Client: How does an antibody grip a site where acidic side chains sit among exposed backbone, small hydrophobic patches and a few positive charges? My target is a bacterial DUF6883 domain-containing protein.

Target sequence: MRLPHAGGAYVPRGKVKGYLLSLSHPLGRSKARFFRGIGFDEQDAELLETELLRLAREGTVVERIPGDYGTKYIVRGGINTPAGERVSVTTVWLIETGQVRPRLVTAYPGEGSKGVE

Starting antibody Fv: VH: DVQLQESGPSLVKPSQTLSLTCSVTGDSITNNGWSWIRKFPGNRLEYMGYVTYFGIARYNPSLKSRISITRDTSKNQYYLDLNSVTTEDTATYYCANGNLYYWGQGTLVTVSA VL: DIVLTQSPATLSVTPGNSVSLSCRASQSVGSRLHWYQQKSHESPRLLIKFASTLQSGIPSRFSGSGSGTDFTLSINSVETEDFGMYFCQQSSQQPLTFGGGTKLEIK

Modelled complex:
Amino acid sequence: MRLPHAGGAYVPRGKVKGYLLSLSHPLGRSKARFFRGIGFDEQDAELLETELLRLAREGTVVERIPGDYGTKYIVRGGINTPAGERVSVTTVWLIETGQVRPRLVTAYPGEGSKGVE
Amino acid sequence: DVQLQESGPSLVKPSQTLSLTCSVTGDSITNNGWSWIRKFPGNRLEYMGYVTYFGIARYNPSLKSRISITRDTSKNQYYLDLNSVTTEDTATYYCANGNLYYWGQGTLVTVSA
Amino acid sequence: DIVLTQSPATLSVTPGNSVSLSCRASQSVGSRLHWYQQKSHESPRLLIKFASTLQSGIPSRFSGSGSGTDFTLSINSVETEDFGMYFCQQSSQQPLTFGGGTKLEIK
């Protein structure tokens, strides 16, 4: 299964720099350790966004979670690191009720991600 | 401001192990991946390999059984060991971070009897 | 390994003129192609990342284009400090590889 309307997916402003790559964010710190651990520093924020958007288009929906305010889609796939390695990542996308564009909620290691350790 | 500085011998005899140190200042070595690159006479660049944020090494297959890249987080240093060198290993050796954005100044190593 | 072929090997130019340097990959690297400048007795310096993104602090007379297998570094109105070696590098797959370089020299 593919993410609906994946071509219109977007990453909210500040999600990458302020959360996924921020070691000071209290809720995002573990994700930042992961993404920095596979080679993304703050100069690579645009690359990480590009890879996550590609994952939205090419990844596999592994779970669909309907809710009152929209549907969450759990999408898993590979991203290419700055050093040319492919690492498995899990992403969460929300399509709000009445909207069509998936919005990135969060991202974290996929099962079997290599290079994290 | 991340800075990298190579150190080690400038002359190594054939069949010996070439050992180099990269000292990193301005950031913790655990916050990046770290690479070794060399430039041969005639301006050919070769990526030798890198060590990940978590200390796992990846090597260019062309060097596989001869190369070791390790690190010491307490000294904020990482290392290159290249075994069984020949005159073909004469080059300028650079340390760099994993995405090759920051480079050291380079150190010339001559392999000669 | 992905082979990067740079042409020409040497490019002579009068300051003020514009030039283009070519890099061709043996297989697609998407946009994961980067350009470096190396002057005598200096370390390589990143100019362009991901085919077309200008690195911070690099003059806007430098630009990059291309995708897949064919890439171009352009220097608009070459200045005397631009002479030196130029290398392309791919990060699409390990091991990372470099082109053979183009020497930009004064005509």

Consultant: Polar groups give up water when buried, so the binder must offer them partners while fitting the surface. Every structure and outcome here is a computational prediction about the interface, not a measurement. H: and L: mark the binder's heavy and light chains, target residues have no prefix, and numbering is sequential along each chain. Each mutant is built on and compared with the baseline, the best design so far.

Client: What does H:F54I+H:R58S do? H:F54 rests against E117, and H:R58 forms a salt bridge with E85.

Consultant: It ranks lower. H:I54 meets K114, while H:S58 hardly reaches E85. Losing the charge pair is a likely cost, though the two replacements aren't separated.

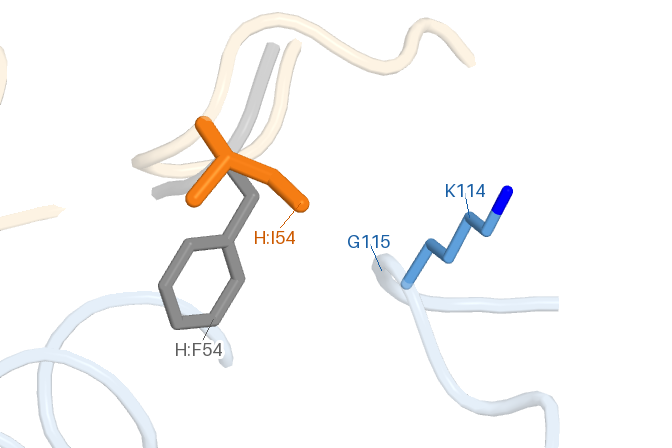
H:F54I is shown near K114 and G115, with the old side chain gray, the new one orange and target residues blue. These views use one predicted model apiece and draw its polar contacts as dashes; the text follows the consensus of the predictions, so the two can differ.

Client: And H:Y53L+H:N97D+L:K49H? H:Y53 lies against G37, H:N97 grazes D41, and the framework residue L:K49 hydrogen-bonds to the Q43 backbone.

Consultant: Predicted affinity falls steeply. No reliable binding pose emerges, so the new contacts are unknown. Adding an acid and removing a lysine near the acidic D41 loop may be electrostatically unfavorable.

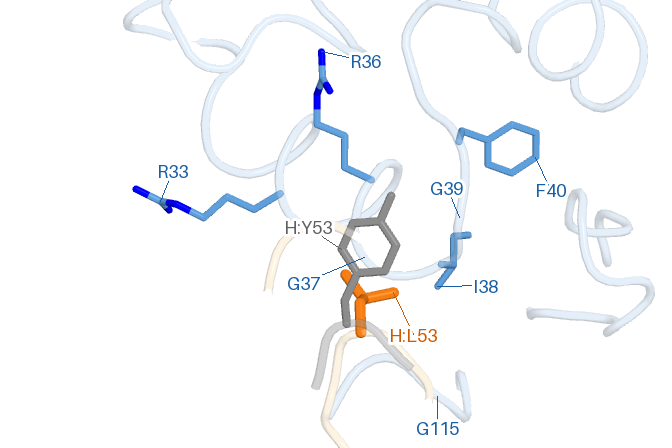
H:Y53L is overlaid on the earlier pose near R33, R36 and G37.

Client: What about H:N32I+H:T52R, in CDR-H1 and CDR-H2? Neither original residue touches the target consistently.

Consultant: This pair is expected to help, and it becomes the baseline. H:I32 leans on R36, H:R52 forms a salt bridge with E85, and H:Y50 gains contact with A83. A second arginine at that carboxylate, alongside H:R58, plausibly contributes.

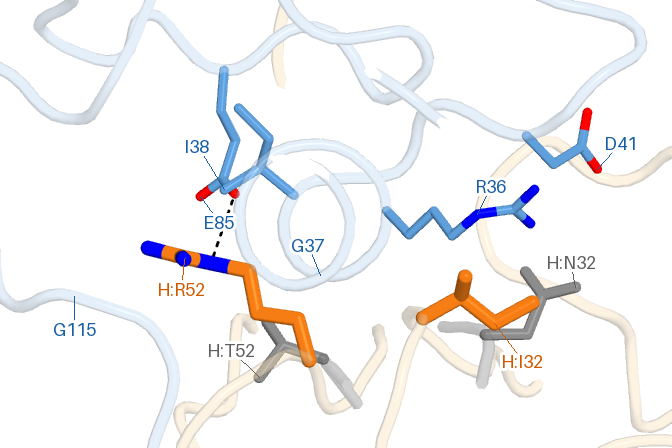
H:N32I+H:T52R appears with R36, I38 and E85.

Client: Take H:Y53I+L:R32K. H:Y53 touches G37 and shares a backbone hydrogen bond with it. L:R32, in CDR-L1, pairs with E51 and bonds to the backbone of N80 and T81.

Consultant: Computed binding goes down. H:I53 fits against R33, F34 and G37, but L:K32 only brushes N80. Lysine keeps the charge, yet probably cannot span several acceptors as arginine's broad guanidinium group does.

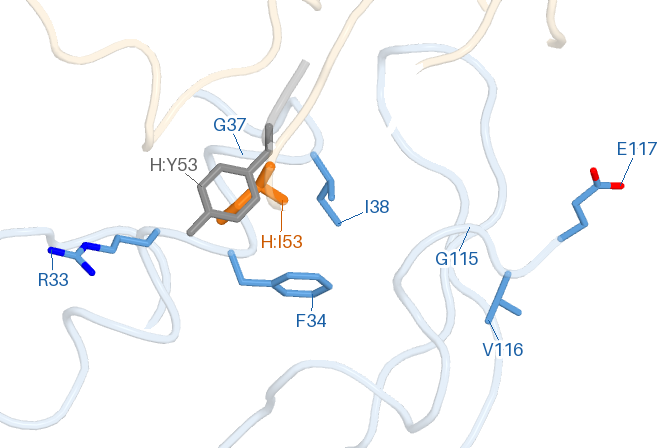
H:Y53I is drawn beside R33, F34 and G37.

Client: How does H:R52H+L:Q94M fare? H:R52 pairs with E85, and L:Q94 in CDR-L3 hydrogen-bonds to the A83 backbone.

Consultant: It ranks far lower, and the binder cannot be placed with confidence. Histidine is shorter and mostly neutral, and methionine's side chain cannot donate a hydrogen bond, so two links to one stretch of the target may vanish together.

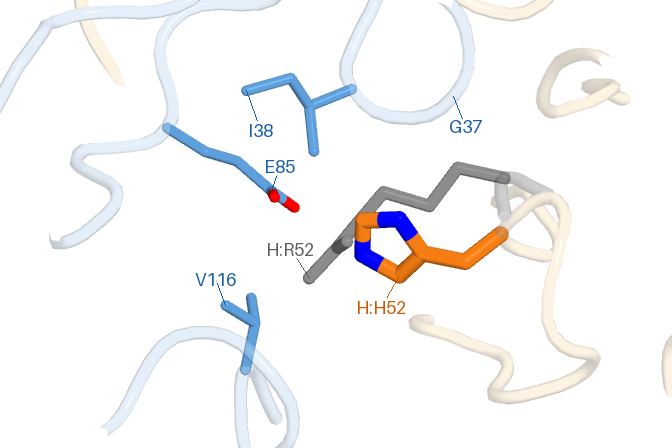
H:R52H is shown with G37, I38 and E85.

Client: Consider H:Y53P+L:Q94N, where the old residues bond to the backbone at G37 and A83, respectively.

Consultant: That is expected to hurt. H:P53 sits against R36, L:N94 scarcely reaches A83, and H:N31 also loses its backbone bond to G37. Proline lacks an amide hydrogen and may reshape the loop, while asparagine seems too short to replace glutamine.

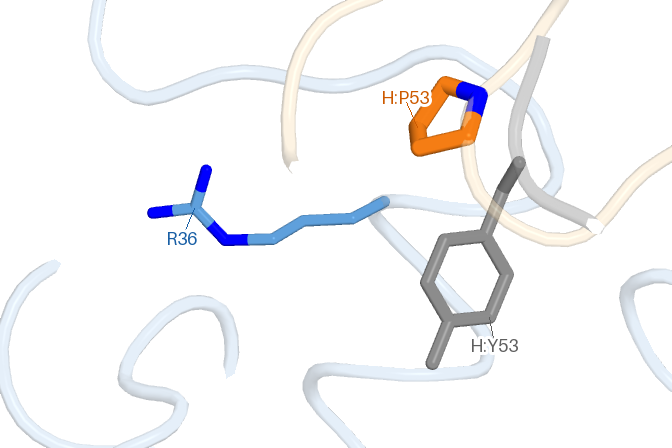
H:Y53P appears beside R36, with the old binder overlaid on the new pose.

Client: What happens with H:N31D+H:F54H? H:N31 has that backbone bond to G37, and H:F54 touches E117.

Consultant: Predicted affinity is about level, so the baseline stays. H:D31 forms a salt bridge with R33, while H:H54 has no lasting contact. A gain may offset a loss, or both may matter little.

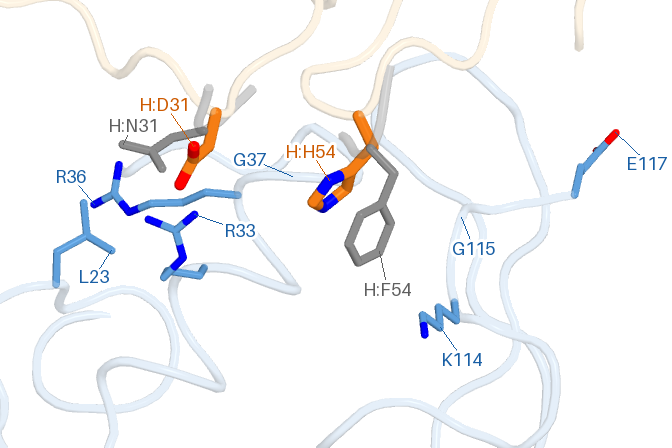
H:N31D+H:F54H is drawn with R33, G37 and E117.

Client: And H:R52T+H:Y53I+H:Y101R? H:R52 holds E85, H:Y53 holds G37, and H:Y101 in CDR-H3 covers Q43 and hydrogen-bonds to D44.

Consultant: The mutant ranks lower. H:R101 makes salt bridges with D41 and D44, but H:T52 has none with E85. H:I53 still touches G37 without the backbone bond, and H:Y102 loses its bond to Q43. The new charge pairs apparently don't repay those losses.

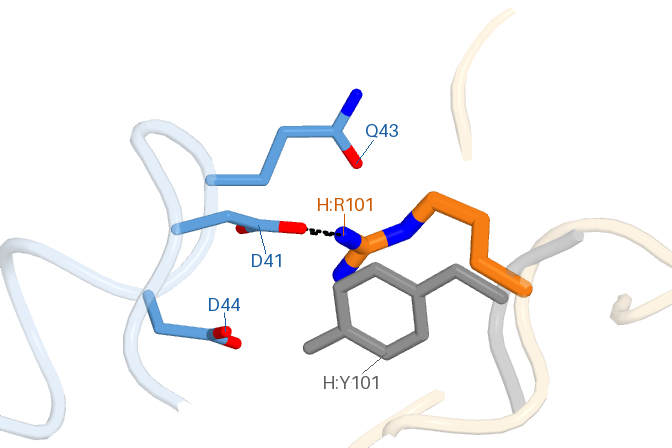
H:Y101R is shown with D41, Q43 and D44.

Client: What of H:I32N+L:L96I? The first restores asparagine where isoleucine touches R36, and the second alters a leucine resting on A83.

Consultant: Predicted affinity rises, and both replacements carry forward. H:N32 only skims R36, G37 and G39, while L:I96 stays on A83. L:Q94 gains a backbone bond with G84 and contact with E85, and H:R52 meets I38. The differently branched side chain may seat CDR-L3 better, although its effect isn't isolated.

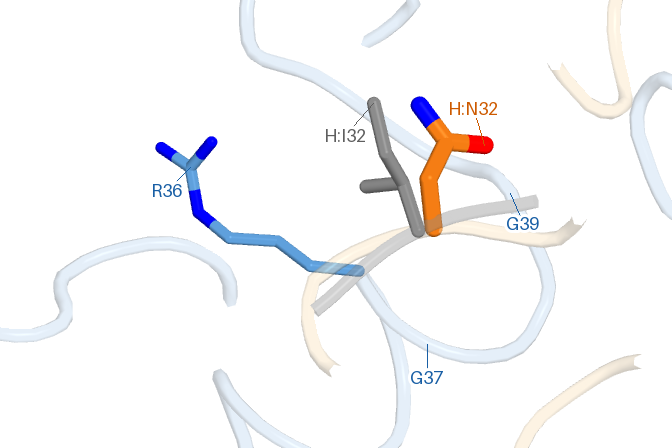
H:I32N appears near R36, G37 and G39.

Client: How about H:R52N+H:Y101R+L:R32Y? H:R52 now engages I38, E85 and the S113 backbone, and H:Y101 covers Q43 and D44. L:R32 reaches L47, E51, N80 and T81.

Consultant: Computed binding goes down sharply. H:N52 is almost out of reach of E85, though H:R101 again pairs with D41 and D44. L:Y32 hydrogen-bonds to E51 and R54 but lacks the salt bridge and backbone bonds. This suggests that where the arginines sit matters more than simply having salt bridges.

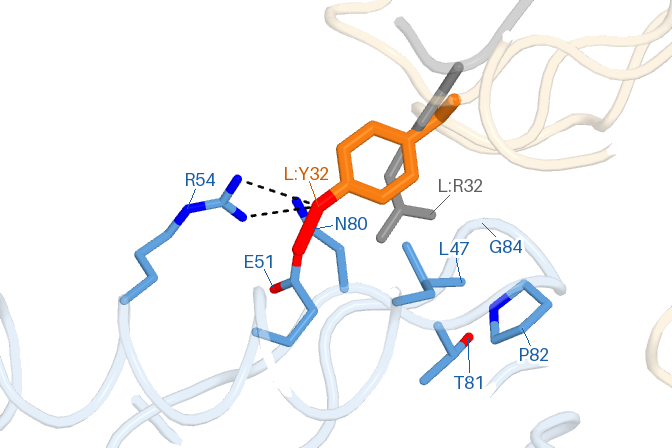
L:R32Y is drawn among L47, E51, R54 and N80.

Client: What does H:N31S+H:N99D give? H:N31 touches L23, and H:N99 in CDR-H3 hydrogen-bonds to D44.

Consultant: It is expected to reduce affinity greatly, and there is no trustworthy pose to inspect. Aspartate replaces a hydrogen-bond donor with a negative charge near D41 and D44, so repulsion is a reasonable guess.

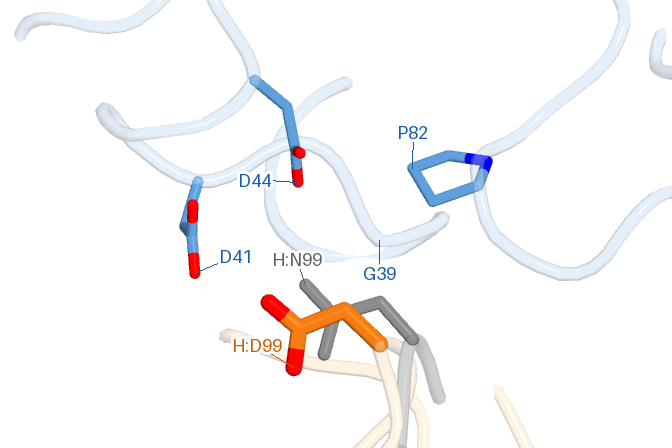
H:N99D is overlaid on the earlier pose near D41 and D44.

Client: And H:N32Q+H:N99D+L:S91N? H:N32 skims the surface around G37, H:N99 bonds to D44, and L:S91 bonds to the backbone of P82 and G84.

Consultant: This ranks far lower too, again with no dependable pose. H:N99D is common to both mutants, which strengthens the suspicion against it without proving it responsible.

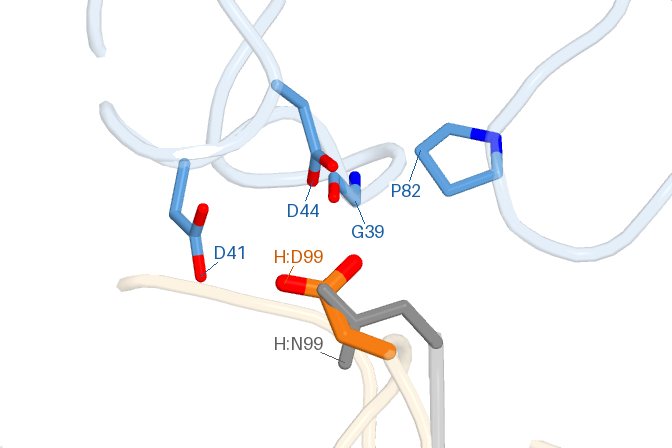
H:N99D from this mutant is superimposed on the earlier pose with G39, D41, D44 and P82.

Client: What about H:G98V+L:S91N+L:S92T? H:G98 grazes A83, L:S91 has those bonds to P82 and G84, and the L:S92 backbone bonds to N80.

Consultant: Together they are expected to enhance affinity, giving a new baseline. H:V98 presses against A83, L:N91 rests on P82 while bonding to its backbone, and L:T92 just brushes G84. Elsewhere, H:N31 bonds to R33 and H:N99 to the G39 backbone, while H:Y53 leaves G37. Closer packing around P82 and A83 may outweigh the lost backbone bonds.

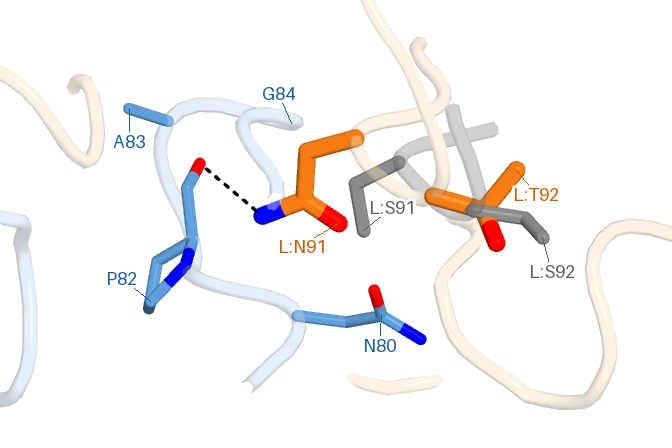
L:S91N+L:S92T is shown with N80, P82, A83 and G84.

Client: Take H:F54K+H:V98G. H:F54 now lies against P109 and K114, and H:V98 against A83.

Consultant: The ranking hardly moves, and neither replacement is kept. H:K54 finds no steady partner and H:G98 makes only glancing contact, but H:Y53 regains G37. That recovery may compensate, and valine doesn't look essential.

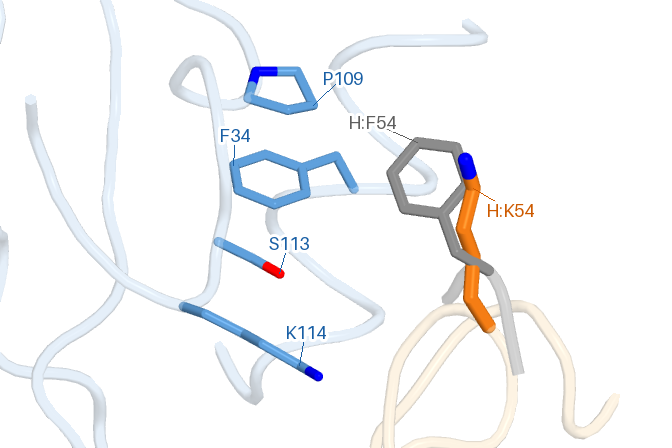
H:F54K appears near F34, P109 and K114.

Client: What if the pair is H:F54K+L:N91S, changing the ring on P109 and K114 and the asparagine on P82?

Consultant: Computed binding is essentially unchanged, so the baseline holds. H:K54 touches V116, L:S91 recovers its backbone bond with G84, and H:Y53 returns to G37. The two arrangements of contacts seem roughly equivalent.

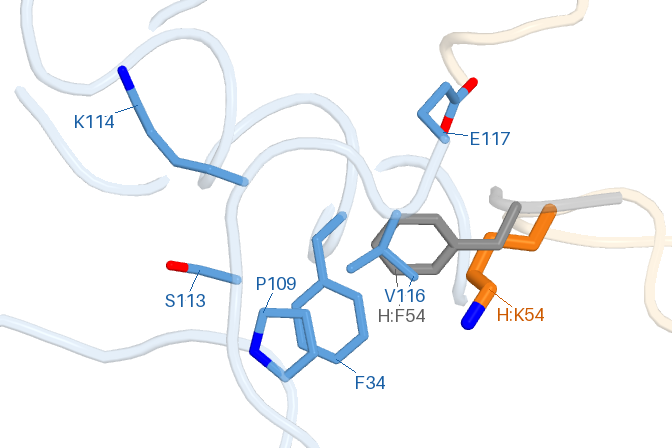
H:F54K is drawn with P109, K114 and V116.

Client: And H:V98G+L:F50I? The valine touches A83, while L:F50 in CDR-L2 lies across D44 and L47.

Consultant: Predicted affinity falls. H:G98 only skims P82 and A83, and L:I50 hardly meets L47. Since H:V98G is tolerated alongside H:F54K, losing the broad ring of L:F50 is the likelier cause.

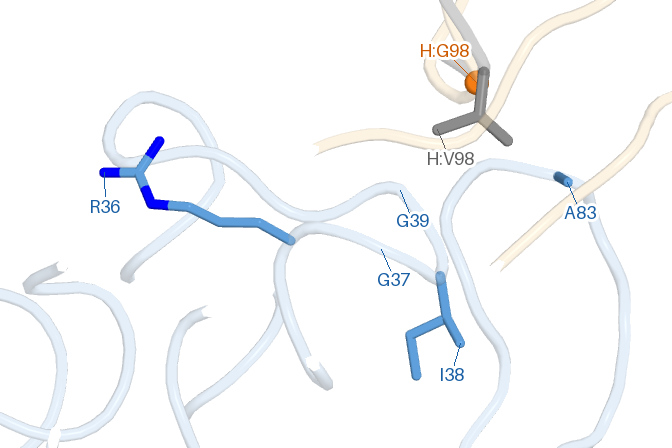
H:V98G is shown near G37, G39 and A83.

Client: How does H:Y101K+L:N91H compare? H:Y101 covers D41, Q43 and D44, bonding to D44, and L:N91 holds P82.

Consultant: It ranks about the same and isn't adopted. L:H91 preserves both the packing and the backbone bond at P82. H:K101 merely grazes D41, but H:N99 and L:K49 pick up that acid, perhaps making up for the tyrosine.

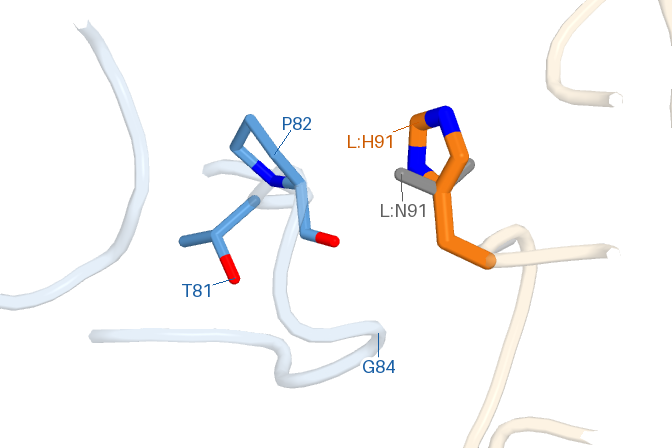
L:N91H appears beside T81, P82 and G84.

Client: What about H:F54E+H:V98F? The old residues rest on P109 and K114, and on A83, respectively.

Consultant: That is expected to hurt badly. H:E54 has no stable contact, not even with K114, and H:F98 lies on G39 instead of A83. H:R52, H:I56 and H:R58 all lose some packing. The bulky ring may displace the neighboring loop, and the added acid may be unwelcome too.

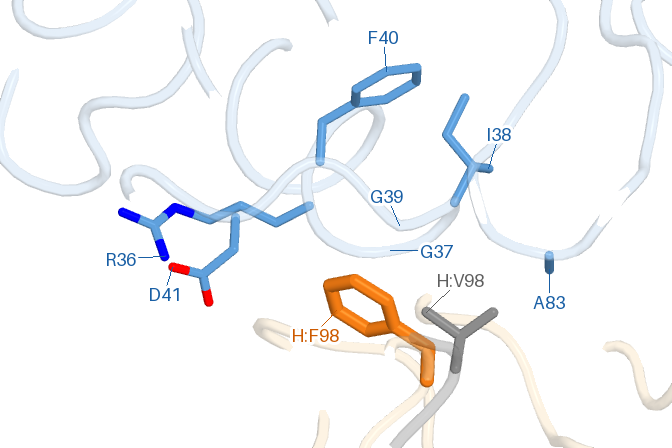
H:V98F is drawn with I38, G39 and A83.

Client: Which design comes out best overall?

Consultant: The one carrying H:T52R+H:G98V+L:S91N+L:S92T+L:L96I. It ranks far higher than the start, and its interface is predicted with confidence.

Its sequence: VH: DVQLQESGPSLVKPSQTLSLTCSVTGDSITNNGWSWIRKFPGNRLEYMGYVRYFGIARYNPSLKSRISITRDTSKNQYYLDLNSVTTEDTATYYCANVNLYYWGQGTLVTVSA VL: DIVLTQSPATLSVTPGNSVSLSCRASQSVGSRLHWYQQKSHESPRLLIKFASTLQSGIPSRFSGSGSGTDFTLSINSVETEDFGMYFCQQNTQQPITFGGGTKLEIK

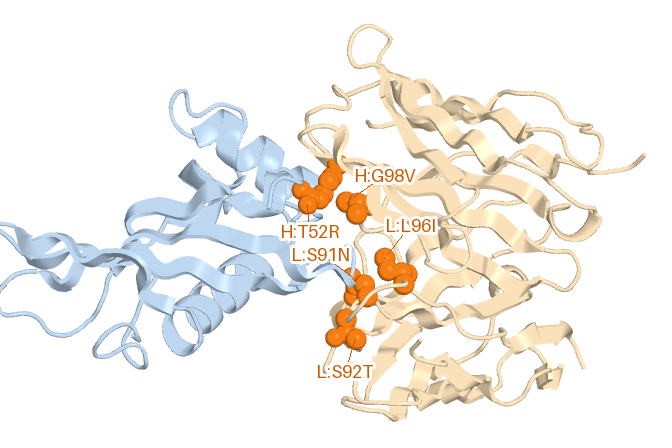
The whole complex shows the target pale blue, the binder pale orange and side chains that differ from the start as orange spheres.

Client: So what does this target want from a binder?

Consultant: The predictions favor long, positively charged hydrogen-bond donors at its glutamates: H:R52 and H:R58 at E85, supported by the H:Y50 hydroxyl, and L:R32 at E51 and the nearby backbone. Around D41, Q43 and D44, they favor neutral or positive donors such as H:N99, H:Y101 and L:K49, with aromatic L:F50 reaching across to L47.

The stretch from P82 to G84 appears to suit modest hydrophobic residues, H:V98 and L:I96, beside backbone partners such as L:N91 and L:Q94. There is some latitude: serine or histidine in place of L:N91, glycine in place of H:V98, and lysine or histidine in place of H:F54 all occur in mutants that hold their rank.

The predictions disfavor mutants that add acids to CDR-H3, remove those arginines, put a large ring in place of H:V98, or replace H:Y53, L:F50 or L:Q94. Because the replacements always come in combination, each single-position preference remains an inference.